Designing a helical minibinder against FliT

The target is the flagellar protein FliT from Clostridium, a family known for chaperones that help assemble the bacterial flagellum. The site poses a mixed chemical problem. Its helices offer leucines, isoleucines and phenylalanines that would rather be covered than face water, but lysines, arginines, aspartates and glutamates are scattered among them. A binder must bring nonpolar side chains to the greasy patches and still place suitable charges beside the charged ones.

Target sequence: MDEELQKYLECLKKYTVQMIFALKNDNIDDFEINLNKRTQTINEIRSFDFEKSEFKKKCEELDIISINNELSKITNEKREEVKVKILELKKAQNANNAYQTNFNVSNIFSKKV

The binder is a 66-residue minibinder made of two helices joined by a loop, and its starting sequence is rich in glutamate.

Starting binder: DDEDDWEEILALLQFFKKKAKAAEGKEDEEEEEEDEEFETLFELLDALLRGALKHIRRLLRKERRQ

Every structure here was computed, and so was every gain or loss in binding; none of it was measured. The starting design was the first incumbent, and the model could not place it on the target with confidence. Until that changed, no contact could be trusted, and explanations had to rest on general chemistry.

The first variant carried the mutations E33V and R57P, both in the binder's helix 2. The modelled interaction got weaker, so the incumbent stayed. E33V removed a negative charge and R57P a positive one. Proline fits poorly inside a helix, which may have contributed, but the two changes were made together and neither can be blamed alone.

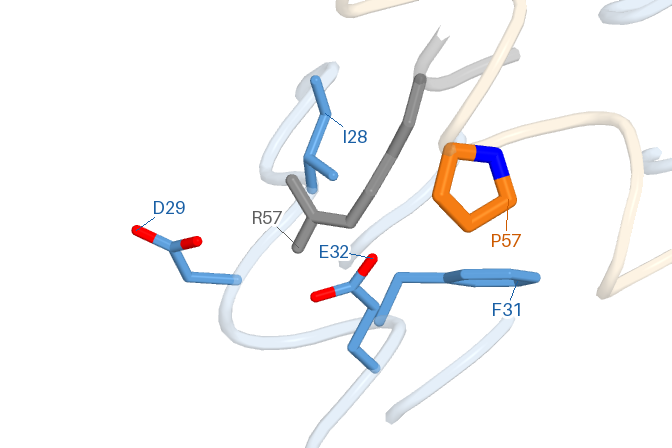
Close-up of R57P, with the old side chain in gray, the new one in orange and the target's I28, D29, F31 and E32 in blue. In every panel, a dashed line is a polar contact in that particular model; the text follows the consensus of the predictions, so the two can differ.

Next came E33D and L49N, again in helix 2. This variant also had a weaker modelled interaction and was set aside. E33D kept the negative charge on a shorter side chain, while L49N exchanged a nonpolar side chain for a polar one. Lost nonpolar surface at 49 is a plausible cause, though still an inference, since there was no reliable placement to check it against.

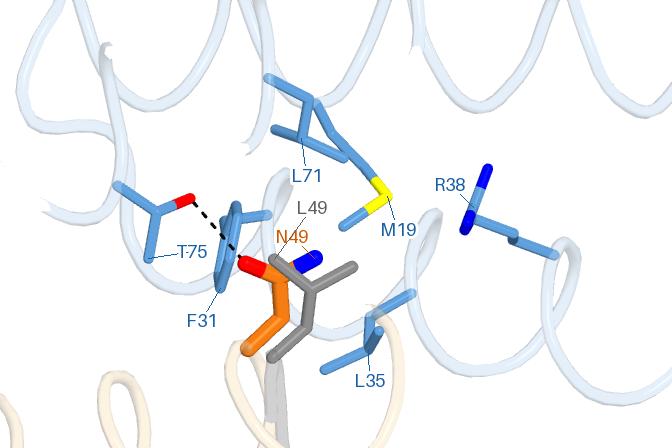
Close-up of L49N, with the target's M19, F31, L35, R38, L71 and T75.

The third variant combined I9S in helix 1 with E43N in helix 2. The predicted strength hardly moved, and the incumbent was kept. One mutation made a nonpolar position polar and the other removed a negative charge. With the binder's position unresolved, nothing showed whether either residue was near the target.

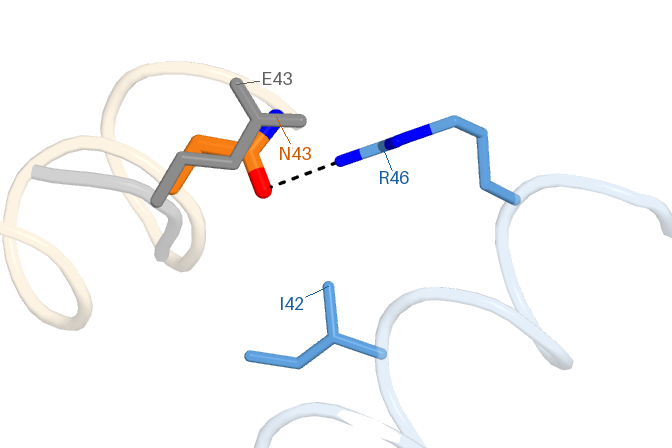
Close-up of E43N, with the target's I42 and R46.

E36I and E63Q, both in helix 2, each took away a negative charge. The modelled interaction was about as strong as before, so the incumbent did not change. The model still gave no dependable contacts, and the result cannot say whether these glutamates mattered or whether two effects cancelled.

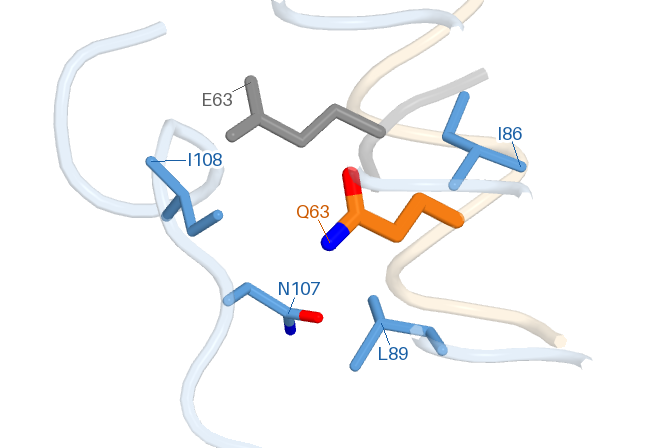
Close-up of E63Q, the old binder laid onto the new pose, with the target's I86, L89, N107 and I108.

The fifth variant paired L53M with R57E in helix 2. Its modelled interaction was weaker, and it was not carried forward. L53M swapped one nonpolar side chain for another, whereas R57E reversed a charge. The reversal is the larger chemical change and may have cost more, but the pair does not separate the two.

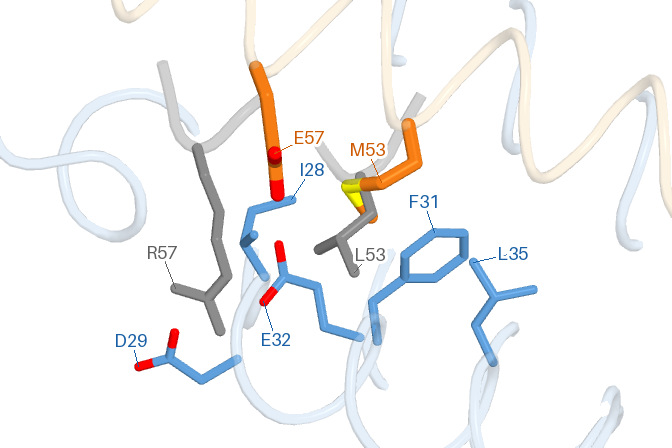
Close-up of L53M and R57E, with the target's I28, D29, F31, E32 and L35.

R57E appeared again in the sixth variant, this time beside R50K. The prediction was again for weaker binding, and the incumbent stood. R50K preserved the positive charge, so the reversed charge at 57 is again the bigger change. That fits the previous variant, although R57E was never tried alone.

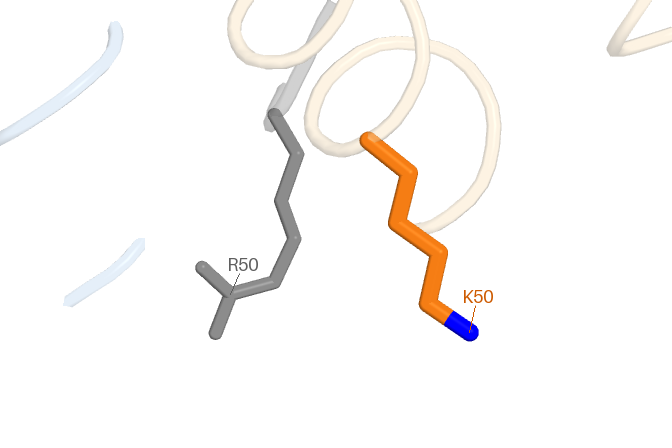
Close-up of R50K, the old binder laid onto the new pose, with no target residue close enough to be drawn.

The seventh variant made four mutations: E3D in helix 1, E33R and E36Q in helix 2, and Q66E in the loop at the end of the chain. The modelled interaction was essentially unchanged, and the incumbent remained. E3D kept its charge, E33R reversed one, E36Q removed one and Q66E added one. With no trusted placement, the contacts cannot explain why the sum came out even.

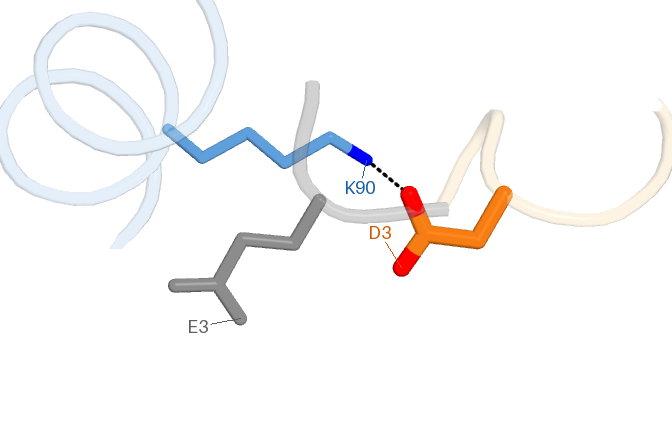
Close-up of E3D, the old binder laid onto the new pose, with the target's K90.

I9L in helix 1 and L53T in helix 2 followed. The modelled interaction weakened, and the variant was dropped. I9L kept a nonpolar side chain of the same size, while L53T put a smaller, partly polar one in place of leucine. Less nonpolar surface at 53 may be the reason.

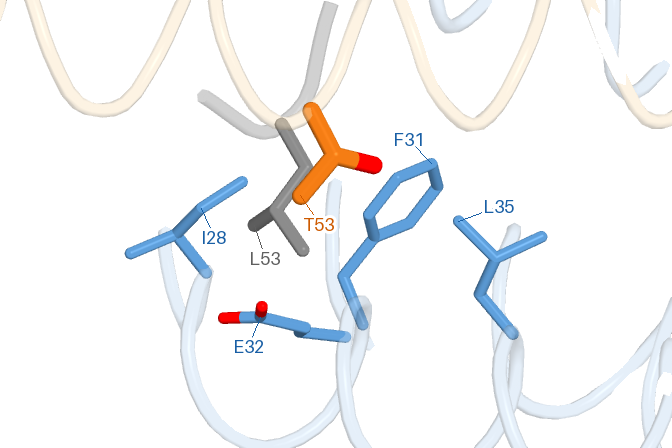
Close-up of L53T, with the target's I28, F31, E32 and L35.

The ninth variant joined L53I to L59M, both in helix 2. It too was predicted to bind more weakly, and the incumbent held its place. Both mutations replaced leucine with another nonpolar residue, so a change in polarity does not account for the loss. Nor did the uncertain model show which position was responsible.

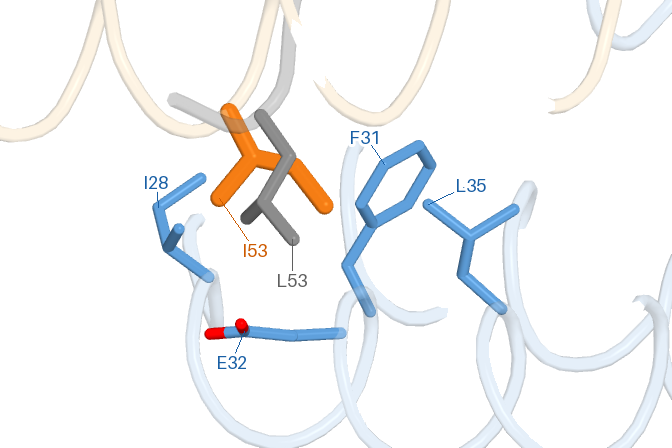
Close-up of L53I, with the target's I28, F31, E32 and L35.

The tenth variant put K17F in helix 1 together with L53I in helix 2. The modelled interaction became far stronger, and this variant became the new incumbent. The binder could now be placed with confidence: F17 lay against the target's N68 and N69, and I53 against its I28, F31 and E32. Isoleucine at 53 had just appeared in a weaker variant, so its effect depends on its company. K17F replaced a charge with a broad aromatic ring, which may have helped, but it was not tested alone.

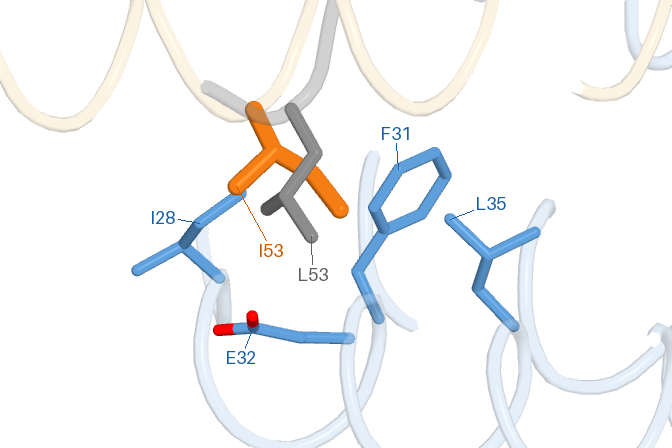
Close-up of L53I, with the target's I28, F31, E32 and L35.

Four mutations came next: E24R in the loop, and E31K, E34L and L49P in helix 2. The modelled interaction became far weaker, and the incumbent was retained. In the incumbent, E24 touched the target's E60, E31 lay on K52, E34 formed a salt bridge with K56, and L49 packed among M19, F31, L35, L71 and T75. The variant had no reliable placement, so all of these were lost from view. Proline's poor fit within a helix is one likely contributor among four changes.

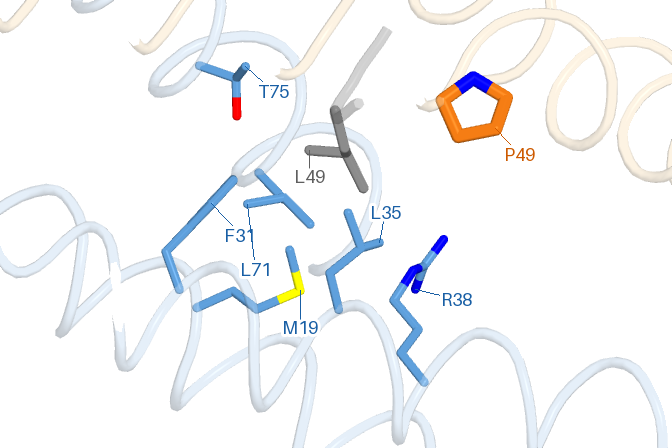
Close-up of L49P, the variant laid onto the earlier design's pose, with the target's M19, F31, L35, R38, L71 and T75.

The twelfth variant carried L13F in helix 1 and E39F in helix 2. The modelled interaction grew stronger, and the variant became the incumbent. L13 had made no lasting contact, whereas F13 rested on the target's N69 and S72. E39 had formed a salt bridge with R46; F39 gave that up and packed against I42, I45, R46, F50 and F55. A large aromatic ring probably suits this mostly nonpolar pocket better than a charge, though the two mutations share the gain. Elsewhere, F17 and K21 now touched I65, while L10 lost its contact with N76.

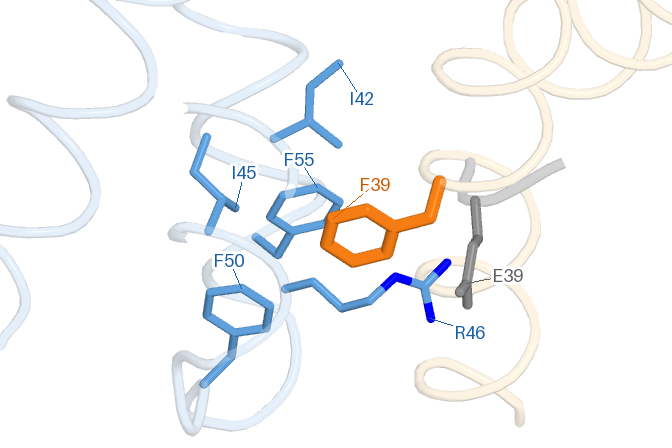
Close-up of E39F, with the target's I42, I45, R46, F50 and F55.

F38L and L45F, both in helix 2, were then tried on the new incumbent. The modelled interaction fell sharply, and neither was kept. F38 had packed on the target's F55, K56, C59 and I65; L38 kept only F55 and K56. At 45 the larger ring touched the same R38, N68 and S72 as leucine had, so its extra size brought no new partner. Away from these sites, K21 lost a hydrogen bond to S66, and the backbone of G25 lost one to E60. The contacts do not show which mutation did more harm.

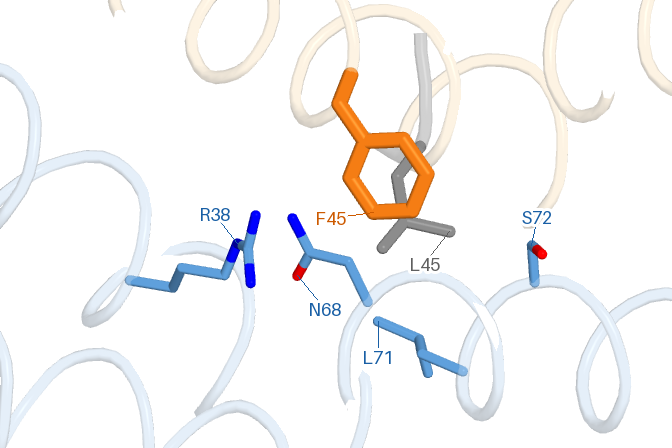
Close-up of L45F, with the target's R38, N68, L71 and S72.

The fourteenth variant held L10K and F13M in helix 1 and E34V and F39L in helix 2. Its modelled interaction was far weaker, and the incumbent stayed. Residue 10 made only a marginal contact with the target's N76 before and after. F13 had packed on N69 and S72, but M13 only grazed S72. V34 still lay on K56, as E34 had. L39 kept I45, R46 and F55 but lost I42 and F50, as might be expected of a smaller side chain without a ring. Salt bridging from E3 to R79 also disappeared. The loss belongs to the set of four.

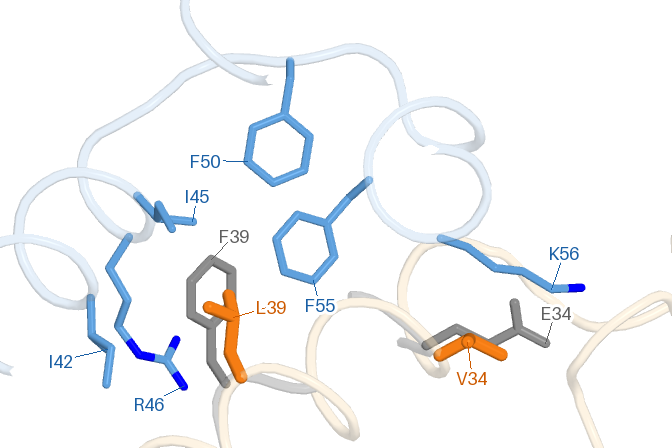
Close-up of F39L and E34V, with the target's I42, I45, R46, F50, F55 and K56.

Another four mutations, all in helix 2, made up the next variant: F38I, A52L, H55L and I56V. The modelled interaction became stronger, and this variant took over as the incumbent. I38 kept the target's F55, K56 and I65 but gave up C59. A52 had only skimmed T75, while L52 packed on L23, F31, T75, K78 and R79. L55 kept R79 and added V82 and I86; V56 kept I28 but lost K78. The added nonpolar surface at 52 and 55 is a reasonable explanation, though none of the four was isolated. E7 also gained a salt bridge with R79.

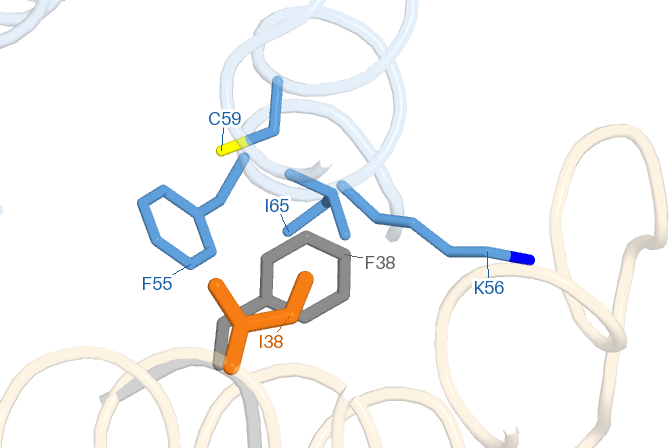
Close-up of F38I, with the target's F55, K56, C59 and I65.

The sixteenth variant combined E3S in helix 1 with D35V, L41M and L59K in helix 2. The modelled interaction became far weaker, and the incumbent was kept. E3 had formed a salt bridge with the target's K83, and S3 had no lasting partner. V35 widened its contacts from F55 to F50, K52, F55 and K56, and M41 stayed on I65. L59 had packed on V82, K85 and I86; K59 touched V105 instead. A positive charge is a doubtful replacement for leucine beside K85. The whole binder also shifted, and W6 lost its hydrogen bond to N76, so no one mutation explains the drop.

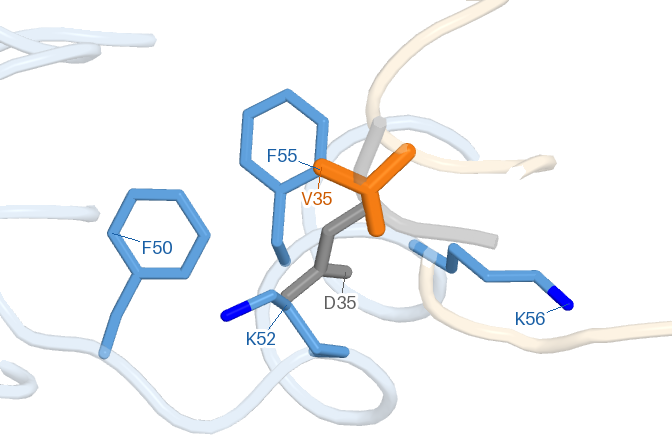
Close-up of D35V, with the target's F50, K52, F55 and K56.

L10E in helix 1 and K62M in helix 2 came next. The modelled interaction was far weaker, and the incumbent survived. E10 formed salt bridges with the target's R79 and K83, where L10 had only brushed N76, and M62 added L89 to the existing contact with I86. Against these apparent gains, W6 lost its packing on T75 and its hydrogen bond to N76, and the salt bridge from E3 moved from K83 to K90. New contacts did not add up to stronger predicted binding, perhaps because the added charge disturbed its neighbors.

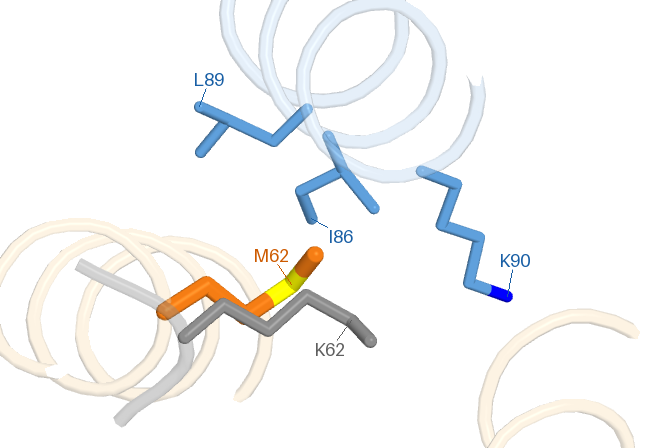
Close-up of K62M, with the target's I86, L89 and K90.

K62M returned in the eighteenth variant, now with E24Q in the loop. The modelled interaction was practically level with the incumbent's, which therefore stayed. Q24 kept E24's contact with the target's E60, and M62 reached L89 and K90 as well as I86. On the other side of the ledger, F39 lost I42, and R58 came close to K90, which carries the same charge. Since K62M did little harm here, L10E becomes the likelier source of the previous loss, though this remains an inference.

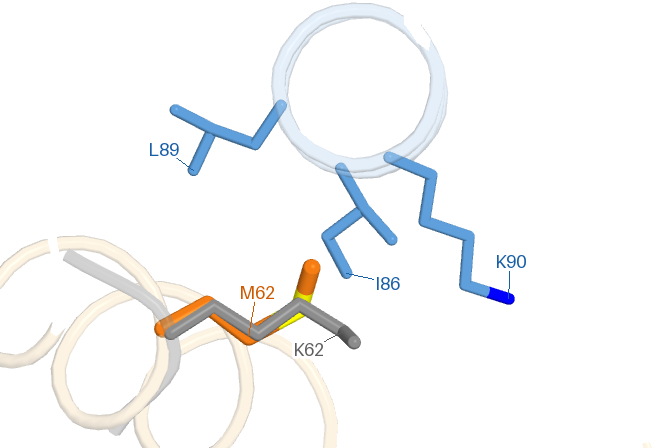
Close-up of K62M, with the target's I86, L89 and K90.

The nineteenth variant had four mutations in helix 2: E31R, E36L, L45K and L52E. The modelled interaction became far weaker, and the incumbent was not replaced. Before the change, E31 packed on the target's K52 and hydrogen-bonded to S53, E36 formed a salt bridge with R46, L45 packed on R38, N68, L71 and S72, and L52 covered L23, F31, T75, K78 and R79. Afterward the binder had no dependable placement. Putting charges at 45 and 52, where leucines had covered nonpolar surface, probably contributed.

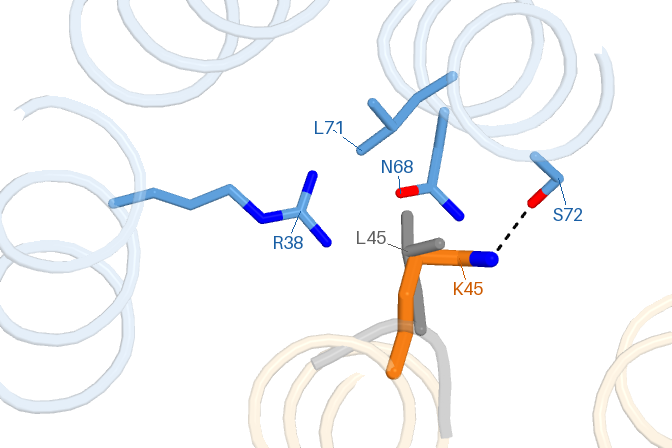
Close-up of L45K, with the target's R38, N68, L71 and S72.

The best design overall was therefore the fifteenth variant. It differs from the start by L13F, K17F, F38I, E39F, A52L, L53I, H55L and I56V. Its modelled interaction is far stronger than the starting design's, and its predicted placement is confident.

Final binder: DDEDDWEEILALFQFFFKKAKAAEGKEDEEEEEEDEEIFTLFELLDALLRGLIKLVRRLLRKERRQ

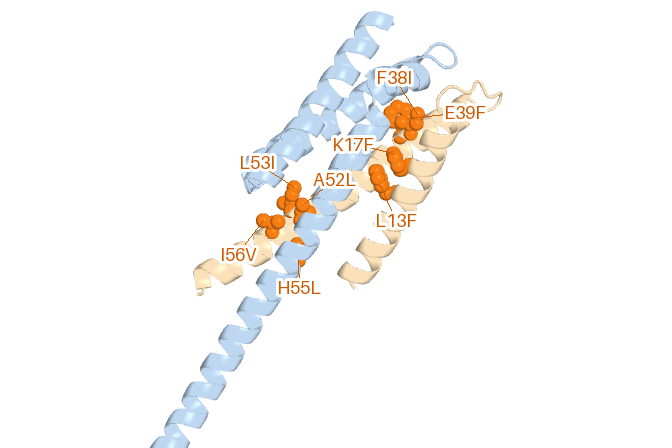
The whole final complex, with the target in pale blue, the binder in pale orange and the side chains that differ from the start as orange spheres.

What the predictions favor for this target is a nonpolar stripe along helix 2, framed by well-placed charges. Leucine looks best kept at 45, 49, 52 and 59: every replacement tried there came in a weaker variant, always with other mutations. Position 39 favors phenylalanine over glutamate or leucine, and 38 accepted isoleucine in a stronger variant. Position 53 calls for a nonpolar side chain, but isoleucine appeared in both a weaker and a far stronger variant, so its neighbors matter. On helix 1, phenylalanine at 13 and 17 came with the gains, and W6 adds contacts with T75, N76 and R79.

Among the charges, R57 forms predicted salt bridges with the target's D29 and E32, and all three variants that replaced it were weaker. Glutamates at 3, 7, 34, 36 and 43 pair with the target's lysines and arginines, but the evidence for them is less direct, and changes at 36 and 43 made little difference before the binder had a confident placement. Positions 24 and 62 tolerated glutamine and methionine together.

The predictions advise against charges at 10, 45, 52 and 59, a negative charge at 57, and proline within helix 2. They also caution against counting contacts as proof, since L10E gained salt bridges in a variant that was predicted to bind far more weakly. Most of these mutations were tested in company, so each lesson is a lead to test singly.